The target is human FERM and PDZ domain-containing protein 2 (FRMPD2).

Target sequence: RDLCVVLLNGQHLEVKCDVESTVGAVFNAVTSFANLEELTYFGLAYMKSKEFFFLDSETRLCKIAPEGWREQPQKTSMNTFTLFLRIKFFVSHYGLLQHSLTRHQFYLQLRKDILEERLYCNEEILLQLGVLALQAEFGNYPKEQVESKPYFHVEDYIPASLIERMTALRVQVEVSEMHRLSSALWGEDAELKFLRVTQQLPEYGVLVHQVFSEKRRPEEEMALGICAKGVIVYEVKNNSRIAMLRFQWRETGKISTYQKKFTITSSVTGKKHTFVTDSAKTSKYLLDLCSAQHGFNAQMG

Starting nanobody, numbered sequentially along the chain: EVQLVESGGGLVQPGGSLTLSCAASGFTFSDYALAWYRQAPGKKRELVAGIRSGGSTVYMDSVKGRFTISRDNAKNSVYLQMNSLRAEDTAVYYCAKEFGYDIETGTYYFDYWGQGTLVTVSS

Modelled complex:
């Protein structure tokens, strides 16, 4: 059987596996291919409704494969099995990462999350990050460049929503001018500055999942952001989320689930906050993700 | 709804053995940790043994080496093999399912149901 693993550099890796293979076996093959040594930050995830869900290493592939993947080995149409190599645990400072290849993977994911609008920041920072990504790939501004003449595709460096608001031409001119005025910075040094900027963002390392209010309204959508520091509760309206509550782990007493319900109890106020998920599996997943992120935070100590 | 039914209790002499069983329904059994608790008359419930979904186990000190927890995901069942029983093991034994995570202790915590199953160790 074949499955596809999408790497952070955009490469699609075809992995040959048995029907009885585990997620852990695929993870080991993929990380060996990518020459990764600091494996504790990474996991394999599947995508559902534009959200990533991390898999346990012991999980059998047949439990999560699309219907027909097991029974139809020669067909490749609608039963394609795709997993993603993603960072699950985000260090507070990139200096805690011991290998340059690990820091490069963090850079790649953060850049991708910025471009795909999973990680939000203001326009000034978006332009700064685009310039840093240009510097990482091309180095300094080309000296033989005619001003305002394109040498990059704006959509590779700036999110689509900002391009729509500013126009592609204006984005190109602004980014080019900022690149021209920037200090000498290239390769890994530009990537490290990119990491330094992104690690200061409020949503850095936050894994966001859709939930709903317990007092259900048909259009009322919320989200939970789960990270090393704790849990963030968002209200969601159209393409925007607003942080309503923040729970640091030390302010959190217990987290529990019952069927589709996920409950956080504040250790400061004693108040319970309950959210509804799309399934009992999702509520269990969120509980396990909180446990994992809390454990990672304790290790960073 | 979530249902846990314990069985296998009874009267046994000191040094004897019993196997407790717990049949589970109403949830995806393989996704959750299971545990055995016990409560002797006039005492608080205490954790005896736990088993995670991946199969790793924990035991209270006084039963370590004598009791073995196991699970059968195909039968939605969890078991407690009790050997070298002592009078102090006399209690009602309850099966429990993972319910939540306690930030202060950094551990999962469990709930339990039903009437349990009585184990009496007596000559």
């Amino acid at each position: 059987r074949d499955l596809c693993v999408v790497l952070l550099n955009g490469q699609h890796l075809e992995v040959k596996c048995d029907v009885e293979s585990t997620v852990g076996a695929v993870f080991n093959a993929v990380t060996s291919f990518a020459n990764l040594e600091e494996l504790t930050y990474f996991g394999l995830a599947y995508m559902k409704s534009k959200e990533f869900f991390f898999l346990d290493s012991e999980t059998r592939l047949c439990k999560i494969a699309p219907e027909g993947w097991r029974e139809q080995p020669q067909k490749t149409s609608m039963n394609t099995f795709t997993l993603f190599l993603r960072i699950k645990f985000f260090v507070s400072h990139y200096g805690l990462l011991q290998h340059s290849l690990t820091r490069h993977q963090f850079y790649l994911q953060l850049r991708k999350d910025i471009l795909e609008e999973r990680l939000y920041c203001n326009e000034e920072i978006l332009l700064q990050l685009g310039v840093l990504a240009l510097q990482a790939e091309f180095g300094n501004y080309p000296k033989e460049q005619v001003e305002s003449k394109p040498y990059f595709h704006v959509e590779d460096y700036i999110p689509a929503s900002l391009i729509e608001r500013m126009t592609a031409l204006r984005v190109q001119v602004e980014v080019s001018e900022m690149h021209r005025l920037s200090s000498a910075l290239w390769g890994e040094d530009a990537e490290l500055k990119f990491l330094r900027v992104t690690q200061q963002l409020p949503e850095y390392g936050v894994l966001v999942h859709q939930v709903f209010s317990e007092k259900r309204r048909p259009e009322e959508e919320m989200a939970l952001g789960i990270c090393a520091k704790g849990v963030i509760v968002y209200e969601v309206k159209n393409n925007s989320r607003i942080a309503m509550l923040r729970f640091q782990w030390r302010e959190t007493g217990k987290i529990s689930t019952y069927q589709k319900k996920f409950t956080i109890t504040s250790s400061v106020t004693g108040k319970k906050h309950t959210f509804v998920t799309d399934s009992a599996k999702t509520s269990k997943y969120l509980l396990d993700l909180c446990s994992a992120q809390h454990g990672f935070n304790a290790q960073m100590g | 709804e979530v249902q846990l039914v314990e069985s296998g209790g009874g009267l046994v002499q000191p040094g004897g053995s019993l196997t407790l069983s717990c049949a589970a329904s109403g949830f995806t059994f393989s996704d959750y940790a299971l545990a055995w608790y016990r409560q002797a008359p006039g005492k608080k419930r205490e954790l005896v043994a736990g088993i995670r979904s991946g199969g790793s186990t924990v035991y209270m000190d006084s039963v370590k080496g004598r009791f073995t927890i196991s699970r059968d995901n195909a039968k939605n069942s969890v078991y407690l093999q009790m050997n070298s029983l002592r009078a102090e093991d006399t209690a009602v034994y309850y099966c429990a399912k993972e319910f939540g995570y306690d930030i202060e202790t950094g551990t999962y915590y469990f709930d339990y149901w039903g009437q349990g199953t009585l184990v009496t160790v007596s000559s």

All structures and outcomes here are computed predictions about the interface, not measurements.

Problem 1. With the starting nanobody as the reference, what does E98D+G100D+Y108H in CDR3 do?

Solution. It is predicted to be very harmful. In the reference, binder E98 forms a salt bridge with target K284, binder G100 grazes target I255, S256 and L287, and binder Y108 lies against target L287 and S291, hydrogen bonding to D288 and S291. The mutant cannot be placed reliably, so its contacts are unknown. A shorter acid, crowding at the glycine site or the loss of tyrosine could each contribute.

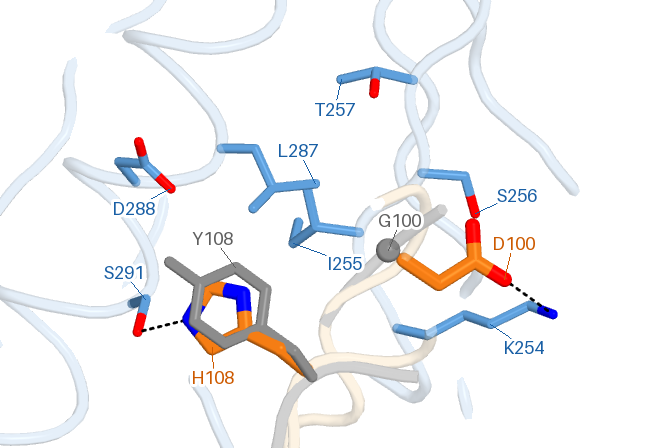
G100D and Y108H near target K254 to T257, L287, D288 and S291, with old side chains gray, new ones orange and target residues blue. Throughout, dashed lines are the polar contacts of just the one model drawn; the description keeps to bonds found in a majority of the models.

Problem 2. How does A33R+T107K, in CDR1 and CDR3, fare?

Solution. The calculation favors it, and it becomes the reference. Binder A33 has no stable contact, whereas the long, positive R33 forms a salt bridge with target D288, despite lying near positive K284. Binder position 107 stays unengaged. Elsewhere, binder S56 gains a hydrogen bond to target E58, and binder E98 settles against target K284. The new bridge is a plausible cause, though A33R is not tested alone.

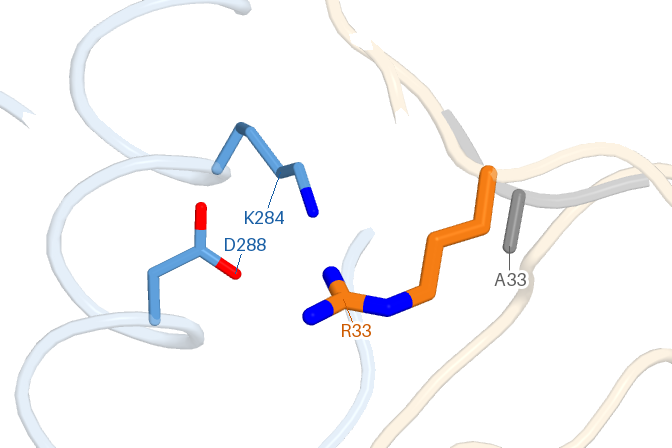
A33R beside target K284 and D288.

Problem 3. What follows from G50Y+R52T+I103V, spanning CDR2 and CDR3?

Solution. The set is predicted to be harmless but no improvement, so the reference stays. Binder position 50 engages nothing either way, and R52T removes a glancing contact with target E58. The smaller binder V103 keeps isoleucine's contacts with target W249, T252, G253 and H294 and adds I255, while binder F99 loses its backbone hydrogen bond to target T257.

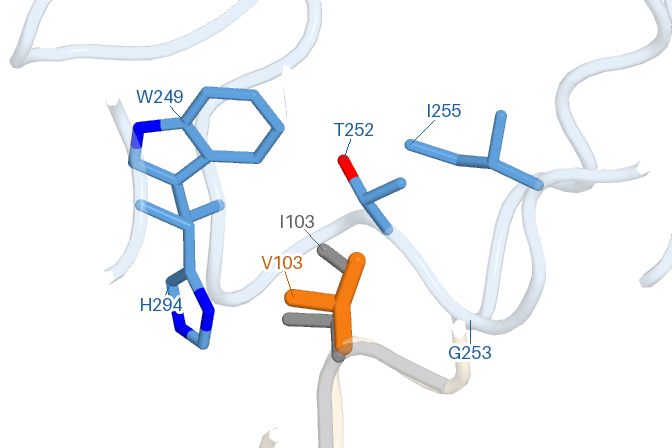
I103V among target W249, T252, G253, I255 and H294.

Problem 4. What does I103V+E104A in CDR3 do?

Solution. The calculation is indifferent, and the reference stands. Binder V103 again adds target I255, and binder position 104 only brushes target G253 with either side chain. The backbones of binder G55 and S56 gain hydrogen bonds to target E58, perhaps offsetting the lost bond between binder F99 and target T257.

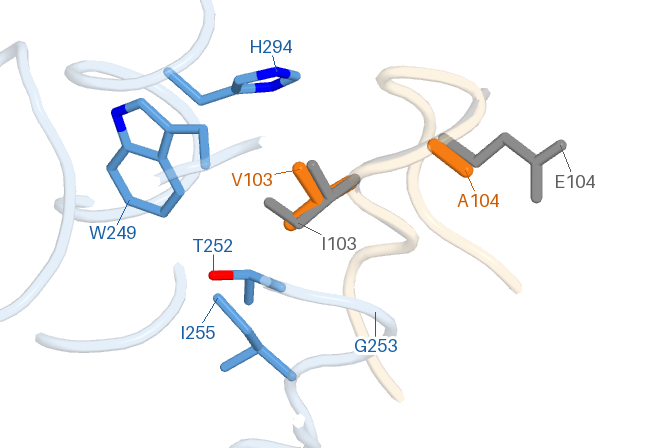
I103V and E104A with target W249, T252, G253, I255 and H294.

Problem 5. How does D31E+R52T+F99T, one mutation in each CDR, compare?

Solution. It is predicted to be slightly helpful and becomes the reference. Binder position 31 trades a salt bridge with target K63 for packing against K281. Binder T52 hydrogen bonds to target E58, which arginine only grazes. Binder T99 gives up the ring's contact with target S256 but keeps the backbone bond to T257, which needs no aromatic side chain. No single mutation can take the credit.

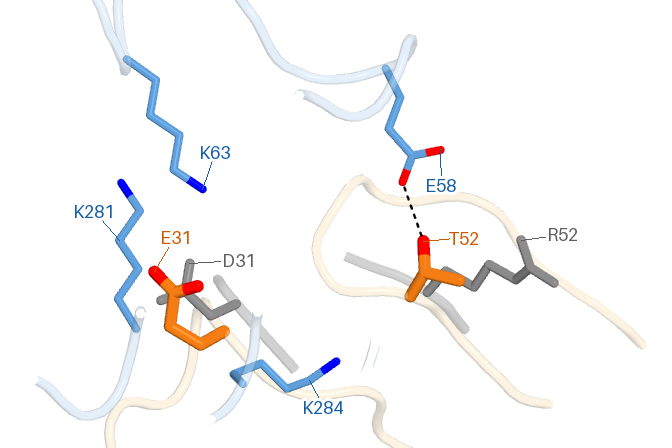
D31E and R52T with target E58, K63, K281 and K284.

Problem 6. What happens with E31D+E98M+K107T, in CDR1 and CDR3?

Solution. The calculation strongly disfavors it, so it is dropped. Binder M98 rests against target K284 and L287 but, being uncharged, loses glutamate's salt bridge to K284. Binder D31 exchanges contact with target K281 for a bridge to K63 and a backbone hydrogen bond to K284. Binder G54 loses its bond to target E58, and binder position 107 remains unengaged. Since the other mutations restore starting residues, E98M is the likeliest cause.

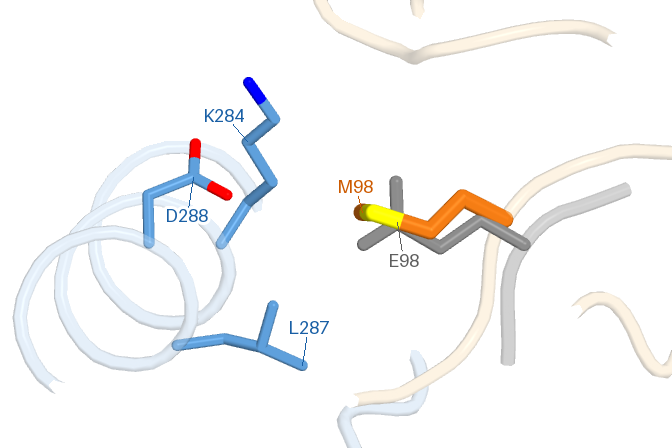
E98M beside target K284, L287 and D288.

Problem 7. What does I103V do alone?

Solution. It is predicted to be slightly harmful, and the reference is kept. Binder V103 packs against target I255 in place of G253, while retaining the backbone bond to G253. Farther off, binder T52 and G54 lose their hydrogen bonds to target E58, and binder E31 leaves target K281 for a salt bridge with K63. The small cost may reflect these distant shifts more than the local fit.

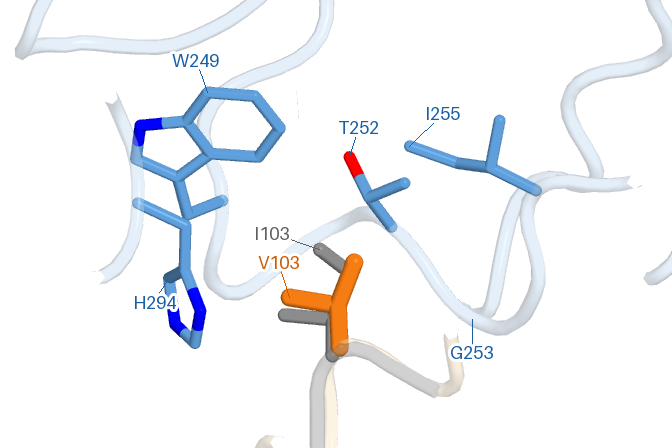
I103V with target W249, T252, G253, I255 and H294.

Problem 8. How does G50Y+I103V+K107T fare?

Solution. It is neither favored nor disfavored by the calculation, and is not carried forward. Binder positions 50 and 107 make no lasting target contact before or after. Binder V103 keeps all of isoleucine's partners and adds target I255, suggesting that either branched hydrophobic residue fits here.

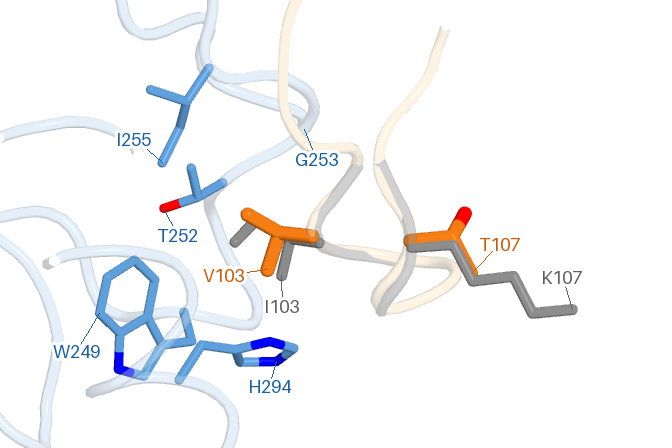
I103V and K107T, shown with target W249, T252, G253, I255 and H294.

Problem 9. What is the effect of E31D+T99V+I103V?

Solution. The predicted effect is neutral, leaving the reference in place. Binder D31 turns packing against target K281 into a salt bridge, and binder V99 keeps the backbone bond to target T257. Binder V103 and E104 gain packing with target I255 and G253, respectively. Possibly balancing this, hydrogen bonds disappear from binder G54 to target E58 and from binder Y108 to target S291.

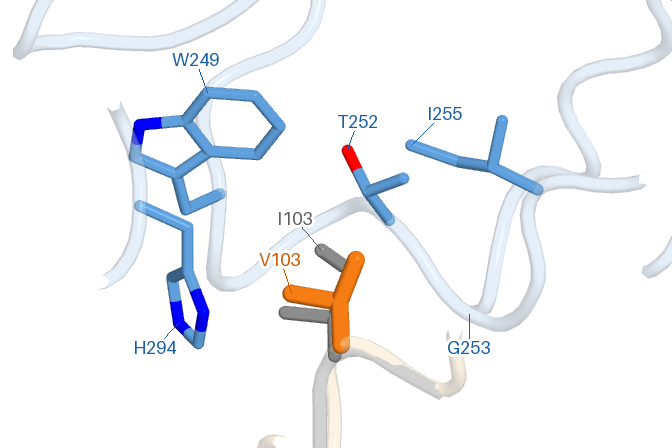
I103V amid target W249, T252, G253, I255 and H294.

Problem 10. What about E31D+G50A+I103V?

Solution. Slightly favored by the calculation, this becomes the reference. Binder D31 again pairs its negative charge with target K281, binder V103 packs against target I255 instead of G253, and binder A50, like glycine, has no stable target contact. The hydrogen bonds lost in the previous round survive, which may explain the difference, but the gain cannot be assigned to one mutation.

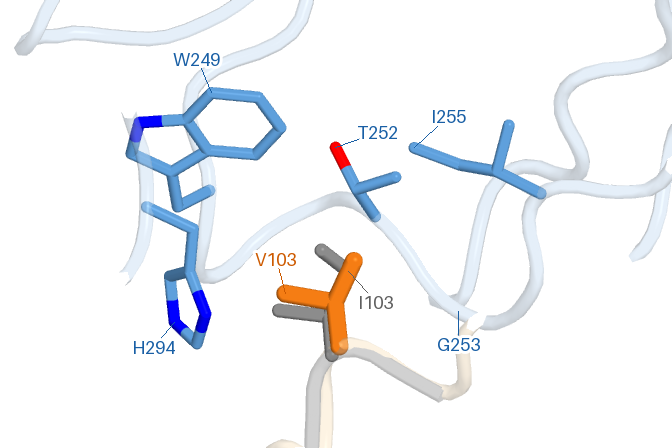
I103V next to target W249, T252, G253, I255 and H294.

Problem 11. How does A50Y+K107T, in CDR2 and CDR3, compare?

Solution. The pair is predicted to be harmless, with no gain, and the reference holds. Neither binder position engages the target before or after, which probably explains why added bulk and lost charge matter little.

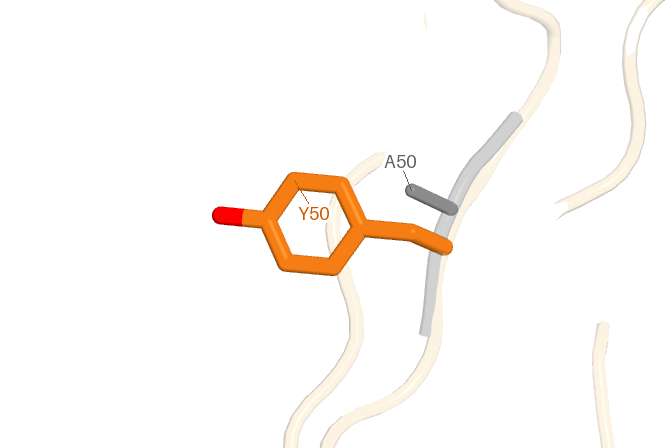
A50Y, with no target residue close enough to draw.

Problem 12. What does the CDR3 charge reversal E104R do?

Solution. The calculation shows no real preference, so glutamate stays. Both side chains lie against target G253, and binder R104 also brings a positive charge near target K254, with no evident cost. Together with alanine in round 4, this suggests that charge matters little here.

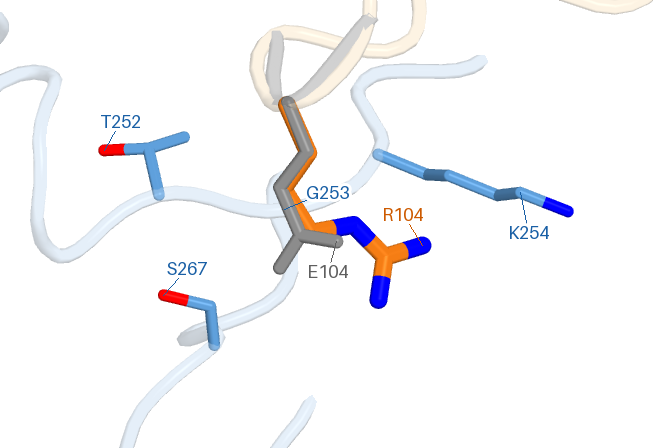
E104R near target T252, G253, K254 and S267.

Problem 13. What comes of Y32F+D102Y, in CDR1 and CDR3?

Solution. It is predicted to be harmful and is set aside. Binder F32 still touches target K284, and binder Y102 still touches target K254, but a hydroxyl and a negative charge are gone from beside these lysines. Binder Y101 and V103 also lose packing with target L287 and I255, respectively, although binder S30 gains a hydrogen bond to target K63. Poorer polar matching or a shifted CDR3 could be responsible, through either mutation.

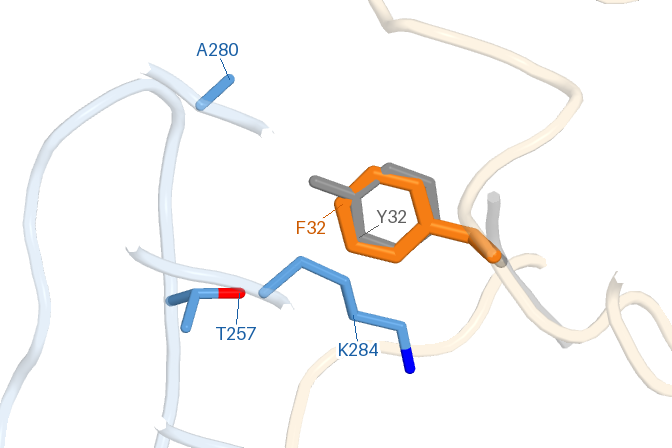
Y32F with target T257, A280 and K284.

Problem 14. What does K107T do alone?

Solution. It is predicted to make no appreciable difference, and the reference is unchanged. Neither residue holds a target contact at this CDR3 position, which supports A33R as the source of the gain in round 2.

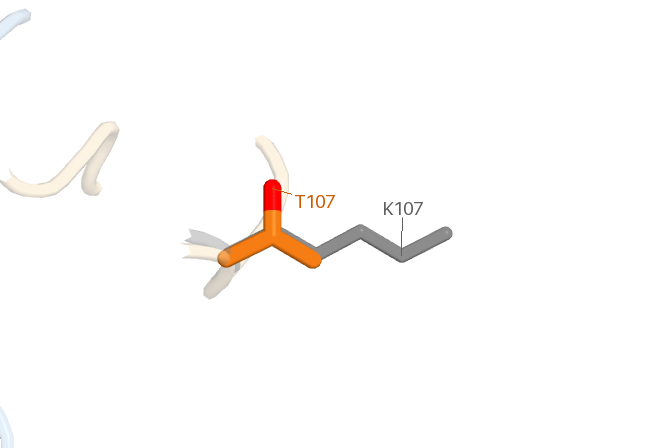
K107T, with no target residue near enough to show.

The best design comes from round 10 and carries A33R+G50A+R52T+F99T+I103V+T107K. The calculation strongly favors it over the start and models its interface with confidence.

Final sequence: EVQLVESGGGLVQPGGSLTLSCAASGFTFSDYRLAWYRQAPGKKRELVAAITSGGSTVYMDSVKGRFTISRDNAKNSVYLQMNSLRAEDTAVYYCAKETGYDVETGKYYFDYWGQGTLVTVSS

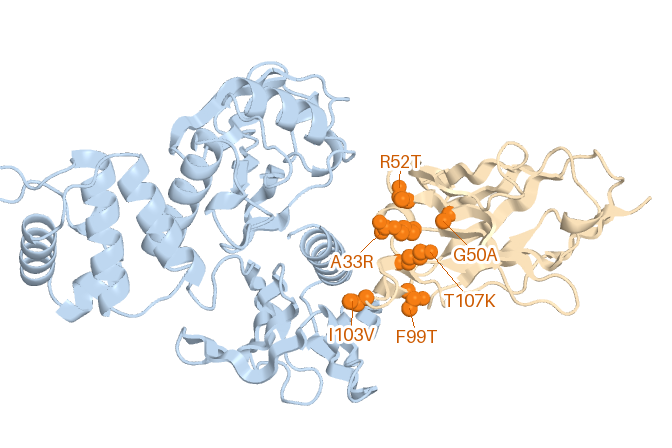
The final complex, with the target pale blue, the binder pale orange and side chains that differ from the start as orange spheres.

The predictions favor a CDR3 that pairs with a target strand, with binder positions 99, 101 and 103 making backbone hydrogen bonds to target T257, I255 and G253. Binder position 99 accepts threonine or valine in place of phenylalanine, while 103 suits a branched hydrophobic residue against target W249 and H294. Binder tyrosines 101 and 108 cover the target helix at L287 and S291 and supply hydrogen bonds, and binder D102 and Y109 lie against target K254.

Along that helix, the predictions favor complementary charges: binder D31 for target K281, binder E98 for target K284 and binder R33 for target D288. Binder positions 50, 104 and 107 tolerate the substitutions tried. The changes to avoid, each disfavored only in combination, are shortening or neutralizing binder E98, placing aspartate at 100, replacing Y108 with histidine, and Y32F+D102Y.